Edits to a minibinder against a MoaD/ThiS family protein

The target is a MoaD/ThiS family protein from Cellvibrionales.

Target sequence: MINLLFFGRLGDFAKNVPDTIDASTPREIIEFLQQDFPILAAELRDPHVLIAVNKSIADWDSELTDDCEVAFLPPVTGG

Starting binder sequence: GPYGFPLTAEEHRYYLIVLARLLVKDPKKPVTVKAVARYDKKKRQYVFEFRWVDEKGRHTRIFTLPLDEPEELTVEAEIVILPPQ

The predicted pose of the binder on its target:
């Protein structure tokens, strides 16, 4: 099971999303959300959304392990 | 995507940790990153500012996140980035 977090505006579209799901990659999470949470799924398809696994930056195809935390954060500018 | 909602203190801290780990990869010795998240009312954006010192010298990096409805919140953190095992 994967623990899900949605930050800022993304959280407003995630009100009834389960706190945990089964997924092997962050991309699979969008696929899970598509049917019942299509607005959230569309927001997550922005390529600039940040993905963090256990508070470290990851990408859409990062391998997820059991009980890991996956967070989706609105994009930032700079660096 | 537009960003119109305030971040909670927890969400600020999460951004600070995640961005500090992105900025400082695989240090040779432990590095302490001093980080501040604050709202810039004039520019209507959150500002995430990071400062650290390592073997290459002193560094400052800034990220911003636009926000249409401001909340006055300042979060400070010190994040220690450890060398890989």
């Amino acid at each position: 099971m994967i623990n899900l977090l949605f930050f800022g505006r993304l959280g407003d579209f995630a009100k009834n999303v389960p706190d945990t799901i089964d997924a092997s990659t962050p991309r699979e999470i969008i696929e899970f959300l598509q049917q019942d949470f299509p607005i959230l799924a569309a927001e997550l398809r922005d390529p600039h959304v940040l993905i963090a696994v256990n508070k470290s930056i990851a990408d859409w195809d990062s391998e997820l392990t059991d009980d890991c935390e996956v967070a989706f954060l609105p994009p930032v500018t700079g660096g | 995507g537009p960003y119109g909602f305030p971040l909670t203190a927890e969400e600020h801290r999460y951004y600070l940790i995640v961005l500090a780990r992105l900025l400082v990869k695989d240090p040779k010795k432990p590095v302490t990153v001093k980080a501040v998240a604050r709202y810039d009312k004039k520019k209507r954006q959150y500002v995430f500012e990071f400062r650290w010192v390592d073997e290459k010298g002193r560094h400052t990096r800034i990220f911003t996140l636009p926000l249409d409805e401001p909340e006055e919140l300042t979060v400070e953190a010190e994040i220690v980035i450890l060398p890989p095992q």

All structures and binding outcomes here are computed predictions, not measurements.

In trial 1, for the binder variant with L22->K, L67->G and L73->H, the predicted affinity improves. On the binder's helix, K22 lies against target I57 as the leucine did, while loop positions 67 and 73 have no steady target contact before or after. Binder F5 gains packing on target G8, and binder R21 stops packing on target K55. No edit can be credited alone, and all three carry forward.

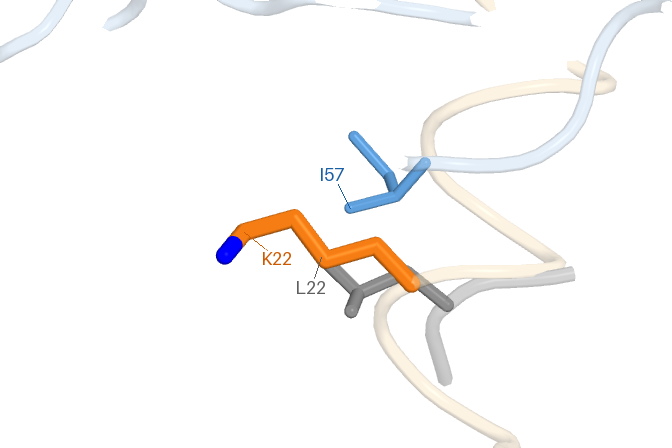
Binder L22->K beside target I57, with the old side chain gray, the new one orange and target residues blue. Here and below, any dashes link polar atoms that lie close in one sampled model; the text counts only contacts that most of the models share.

In trial 2, with F5->W, R61->K and L65->F, the modelled complex seems much more loosely bound than the best design so far. In the binder's N-terminal loop, W5 keeps target G8 but loses R9. On the binder's third strand, K61 still meets target G79, and F65 packs on target V76, which the leucine only grazed. The bulkier rings may fit poorly, though these small shifts hardly explain the loss.

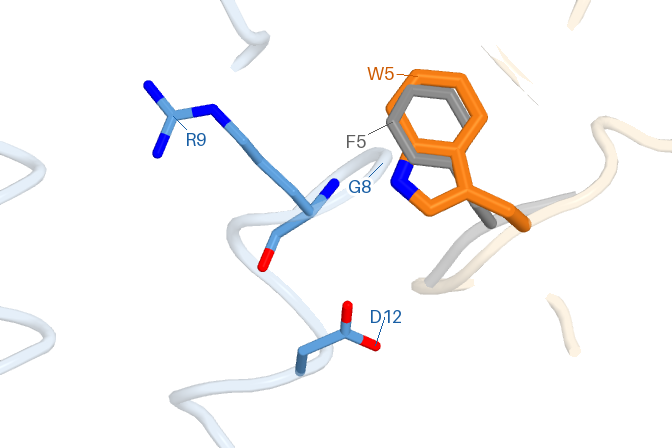
Binder F5->W with target G8, R9 and D12.

In trial 3, binding is examined for V18->E with K22->A, and the predicted result is a large loss. The variant cannot be placed on the target with confidence. Binder V18 had nestled against target A52, K55 and I57, with binder K22 also covering I57. Burying a carboxylate there while shortening its helical neighbor is probably costly.

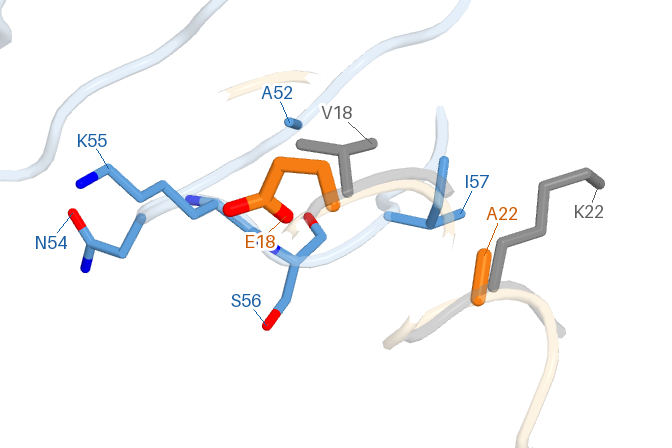
Binder V18->E and K22->A, overlaid on the earlier pose, with target A52, K55 and I57.

In trial 4, for F5->H with L19->E, the computed affinity declines steeply. Like tryptophan, binder H5 keeps target G8 and loses R9. Binder V18 loses target I57, though binder Y3 gains a backbone hydrogen bond to target R9. Helix position 19 only skims target L50 and V76 either way, but a charge may be unwelcome beside these nonpolar residues.

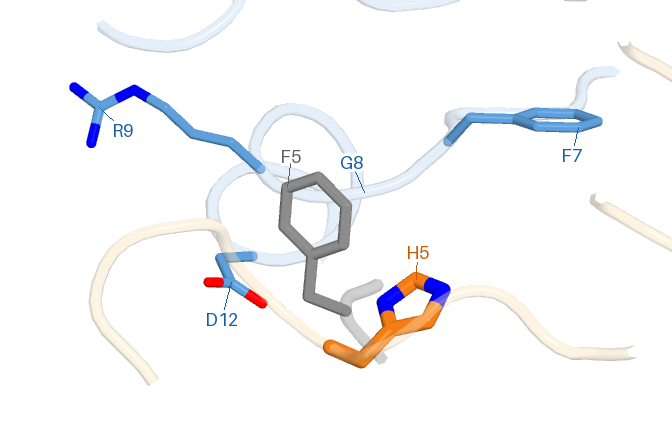
Binder F5->H with target F7, G8, R9 and D12.

In trial 5, with I17->A and L65->S, the modelled complex seems far more loosely bound. Binder A17 scarcely reaches target K55, on which the isoleucine rested, and position 65 remains at the fringe of target P74 to V76. Binder R21 loses its hydrogen bonds to the backbone of target N54 and K55, and binder V18 loses target I57. The smaller side chains may leave this end of the helix less well seated.

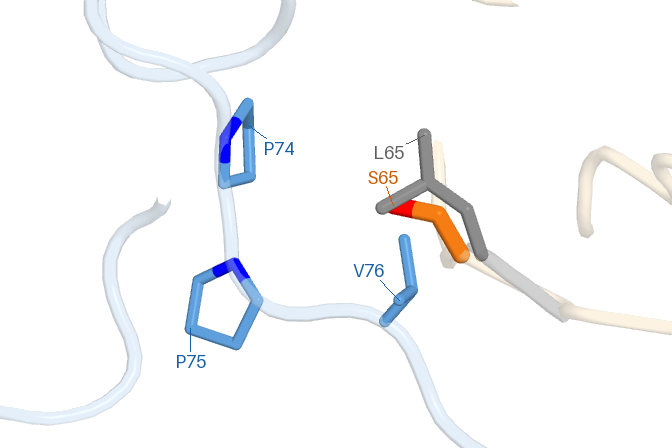
Binder L65->S with target P74, P75 and V76.

In trial 6, L7->F, I17->L and R21->Y together give a predicted loss relative to the best design so far. The binder's new loop phenylalanine reaches target F7 and G8, and binder L17 still packs on target K55. Binder Y21, however, gives up arginine's hydrogen bonds to target N54, K55 and S56, and binder V18 loses target K55 and I57. Extra packing elsewhere apparently cannot replace these contacts.

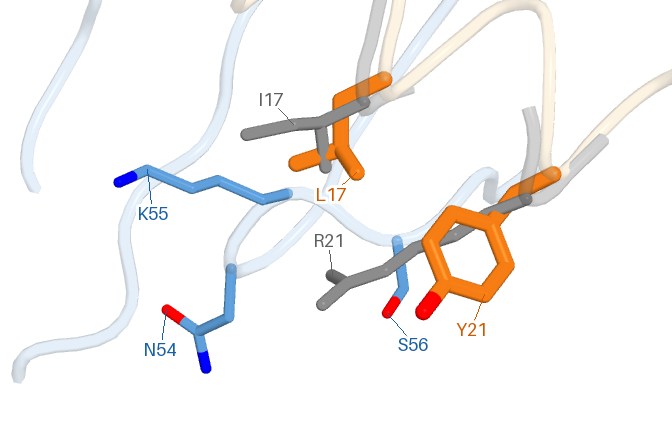
Binder R21->Y and I17->L with target N54, K55 and S56.

In trial 7, for G4->T, Y14->I and I62->H, the predicted affinity declines. Binder Y14, on the helix, had spread over target L5, F7, K55, E69 and A71 and hydrogen-bonded to E69. Isoleucine retains only F7 and K55, a likely cost despite a new salt bridge from binder E10 to target K55. Binder loop position 4 stays peripheral, and binder H62 keeps the backbone bond to target G79.

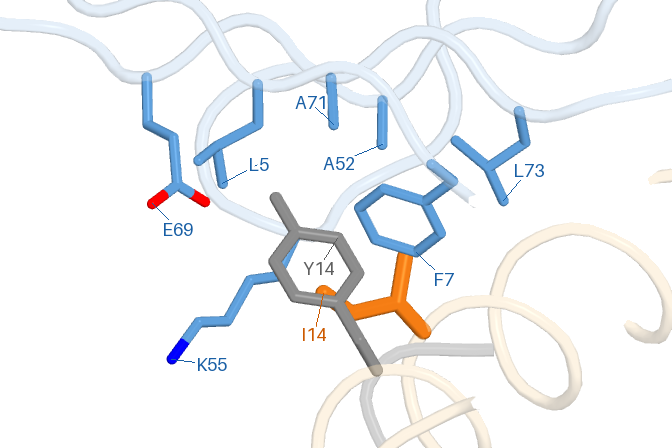
Binder Y14->I with target L5, F7, K55, E69 and A71.

In trial 8, with Y3->D, Y14->D and Y15->D, the complex is predicted to be much more loosely bound. No reliable arrangement emerges. Binder Y3 had touched target L5, and binder Y15 had covered target F7, L73 and V76 while hydrogen-bonding to the P74 backbone. Short, charged aspartates probably cannot cover this largely nonpolar face, and position 14 would bring a like charge near target E69.

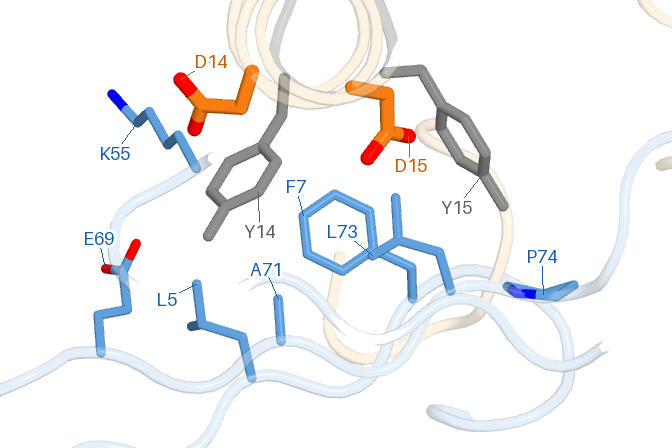
Binder Y14->D and Y15->D, overlaid on the earlier pose, with target F7, E69, L73 and P74.

In trial 9, the G4->T, Y14->I and F63->L variant shows a large loss in computed binding. Its placement is uncertain, whereas trial 7, which shares the first two edits, kept a defined interface. This suggests that binder F63, lying along V76, G78 and G79 of the target's tail, gives support that leucine cannot, although the variants also differ at position 62.

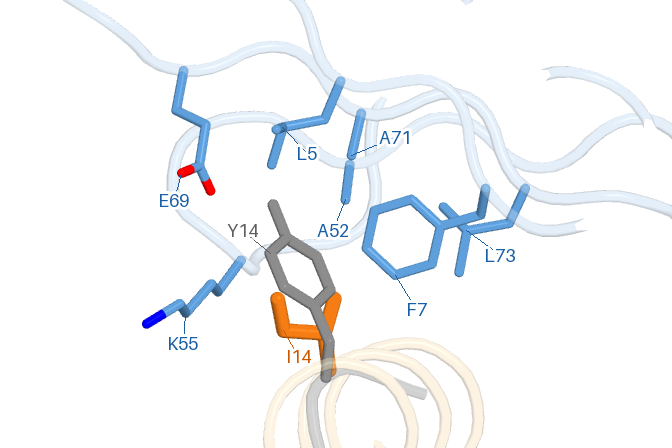
Binder Y14->I with target L5, F7, K55, A71 and L73.

In trial 10, for Y14->K, I17->V and F63->Y, the predicted affinity falls sharply. The model finds no dependable binding position. The binder loses its ring over target L5 and F7, has a shorter side chain beside target K55, and brings a hydroxyl to the target's tail. With position 14 changed, the effect of that hydroxyl cannot be judged separately.

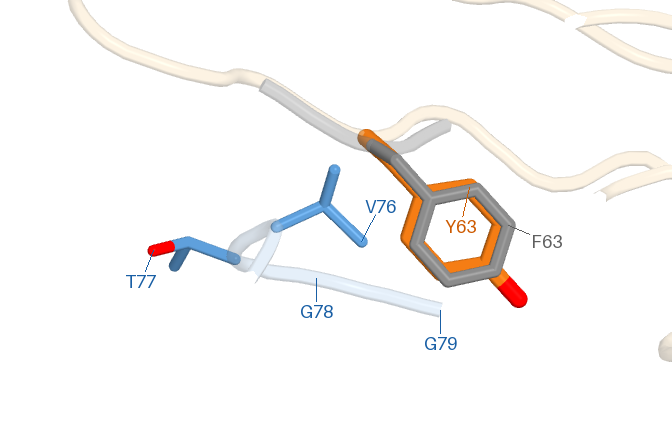
Binder F63->Y, overlaid on the earlier pose, with target V76 to G79.

In trial 11, with E11->R and K22->L, the modelled complex seems more loosely bound. Both helix positions keep their partners, binder R11 on target F7 and binder L22 on target I57, while binder F5 loses target R9. The charge reversal or the undoing of a trial 1 edit could be responsible, and the contacts do not distinguish them.

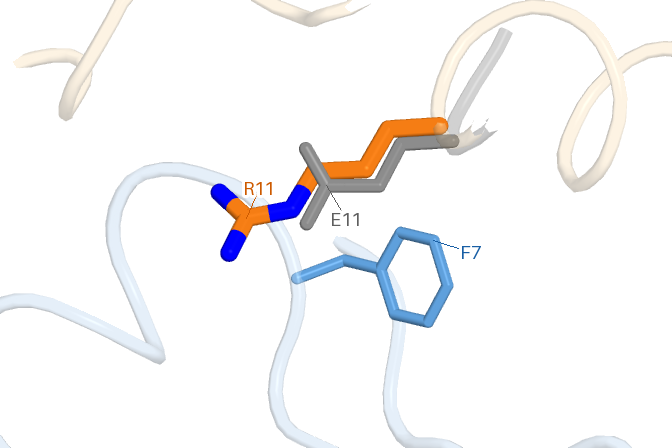
Binder E11->R with target F7.

In trial 12, binding is examined for E11->K with T64->D, and the prediction is a loss. Binder K11 still packs on target F7, and binder strand residue D64 keeps the backbone bond to target T77. The contacts offer no explanation, though a positive charge at position 11 again accompanies a decline.

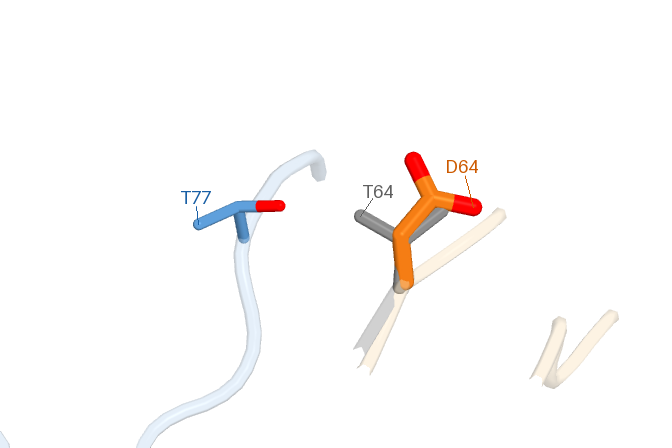
Binder T64->D with target T77.

In trial 13, for Y3->P, F5->Y and I17->A, the computed affinity declines. Binder P3 leaves target L5, while binder Y5 trades target R9 for F7 and G11 and keeps G8. As in trial 5, binder A17 hardly meets target K55 and binder R21 loses hydrogen bonds, here to target N54 and S56. Bulk at position 17 may help hold the arginine in place.

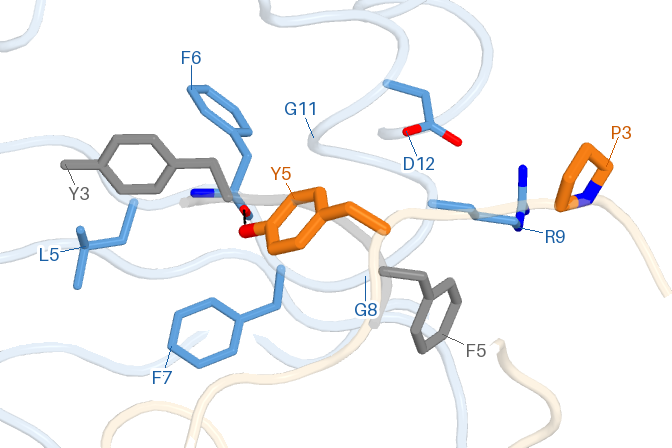
Binder F5->Y and Y3->P with target L5, F7, G8, R9 and G11.

In trial 14, with Y14->T and F63->K, the complex is expected to be far more loosely bound. No convincing pose is found. Threonine is probably too small to span the target surface from L5 to A71, and lysine offers no flat face to the target's tail.

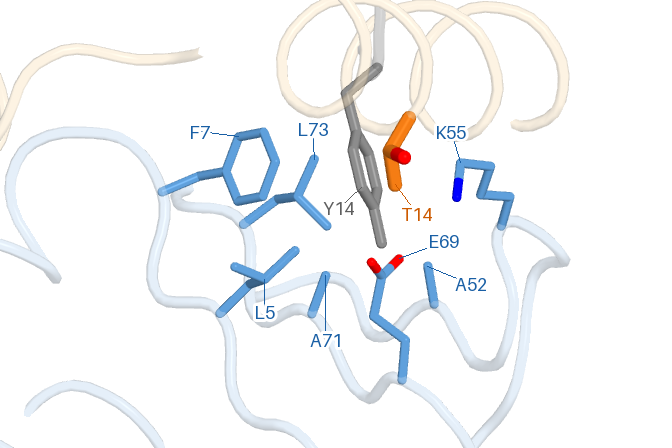
Binder Y14->T with target L5, F7, E69 and A71.

In trial 15, F5->M, Y14->R and I17->M give a large predicted loss against the best design so far. The binder's position is again unresolved. Flexible chains replace the binder's rings at target G8 and F7 and its branched residue at target K55. Arginine could in principle pair with target E69, but charge seems a poor substitute for a ring at position 14.

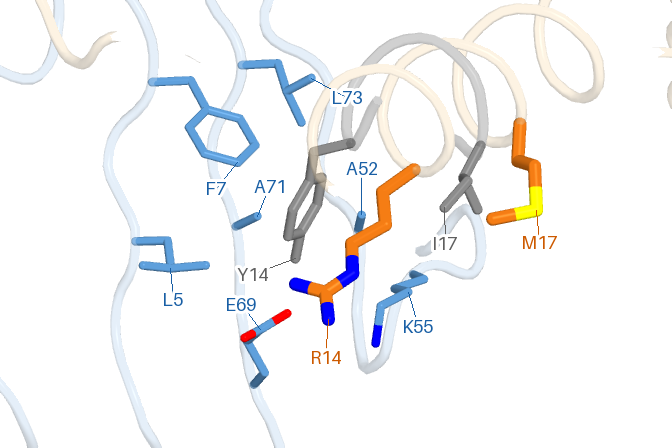
Binder Y14->R and I17->M with target F7, K55 and E69.

In trial 16, for E11->Y, R21->Q and R61->M, the predicted affinity declines. Binder Y11 and M61 keep target F7 and G79, respectively. Binder Q21 hydrogen-bonds to the backbone of target K55 and I57, forgoing the bonds to N54 and S56, and binder V18 loses target A52 and K55. Arginine's reach and multiple donors may suit this target loop better.

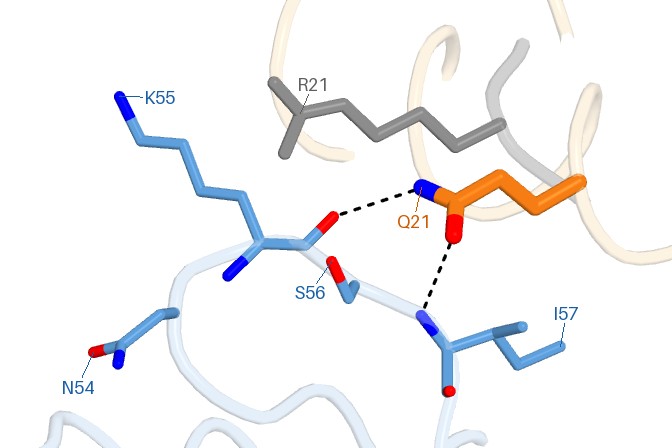
Binder R21->Q with target N54, K55, S56 and I57.

In trial 17, with H12->R and I62->Q, the modelled complex seems more tightly bound. Binder helix position 12 has no steady target contact in either form, and binder Q62 preserves the backbone bond to target G79. The contacts do not account for the gain, which might arise within the binder itself. Both edits carry forward.

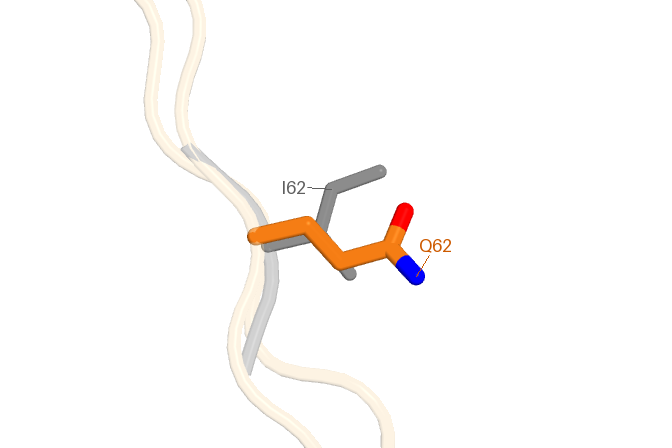
Binder I62->Q, with no target residue near enough to draw.

In trial 18, binding is examined for E11->K, Y15->R and F48->D, and the computed result is a large loss. Binder R15 keeps target L73 but loses F7, V76 and the bond to P74, which likely outweighs a new bond from binder K11 to the target F6 backbone. On the binder's second strand, D48 drops a faint contact with target V76 and may also unsettle the fold.

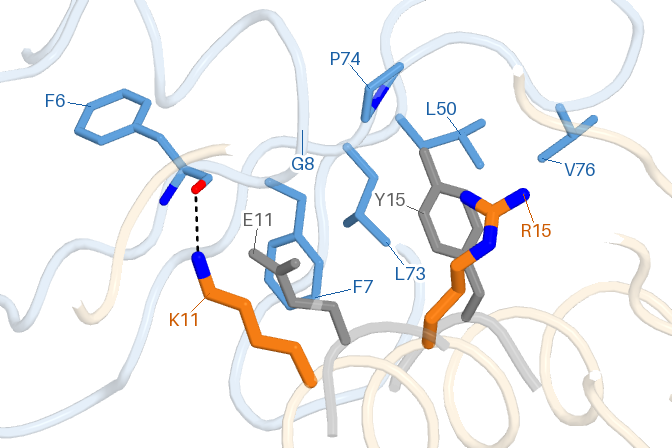
Binder Y15->R and E11->K with target F6, F7, L73, P74 and V76.

In trial 19, for Y14->F with T64->Q, the predicted affinity holds about steady. Binder F14 loses the hydrogen bond to target E69 but keeps tyrosine's packing and adds target L73. Binder Q64 retains its backbone bond to target T77 and adds another hydrogen bond to it. The ring thus appears to matter more than the hydroxyl, although Q64 could be compensating. Neither edit is kept.

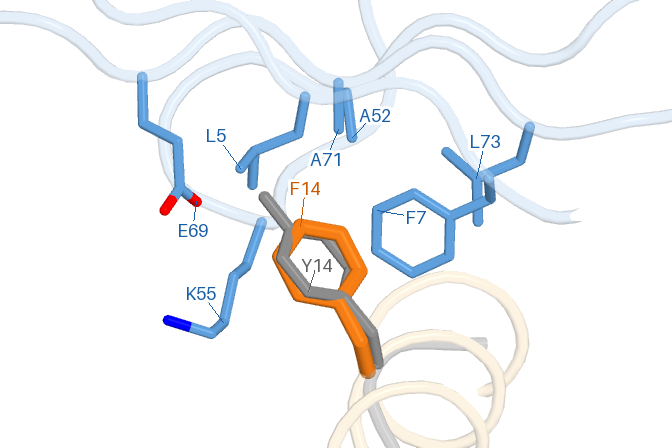
Binder Y14->F with target L5, F7, E69, A71 and L73.

The best design overall comes from trial 17 and carries H12->R, L22->K, I62->Q, L67->G and L73->H. It has a confidently modelled interface and is predicted to bind far better than the start.

Final binder sequence: GPYGFPLTAEERRYYLIVLARKLVKDPKKPVTVKAVARYDKKKRQYVFEFRWVDEKGRHTRQFTLPGDEPEEHTVEAEIVILPPQ

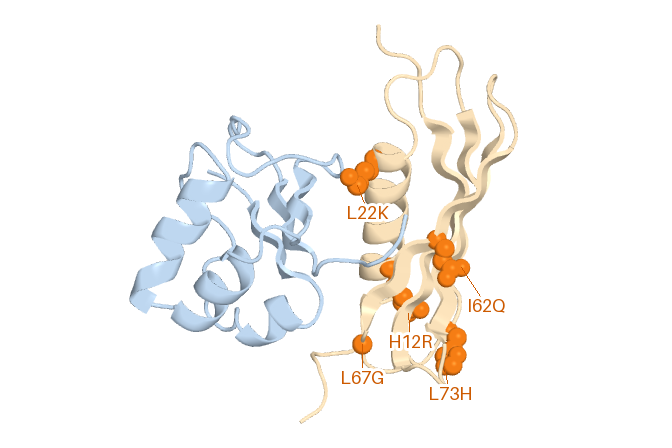
The final complex, with the target pale blue, the binder pale orange and side chains that differ from the start as orange spheres.

The predictions favor a binder helix that lays aromatic rings on the target's nonpolar face, with tyrosine or possibly phenylalanine at 14 over target L5, F7 and A71, and tyrosine at 15 against target L73, P74 and V76. They also favor a sizeable nonpolar residue at binder position 17 beside target K55, valine at 18 against target A52 and I57, and arginine at 21 to bond with target N54 to S56. Binder positions 62 and 64 pair with target G79 and T77 through the backbone, a pairing that survives side-chain changes, while phenylalanine is favored between them at 63. Binder F5, E11 and K22 are best retained.

The predictions disfavor small or charged replacements for the binder's rings at 14 and 15, acids at 18 or 19, alanine at 17 and positive charge at 11. Because every trial combines edits, these preferences remain inferences.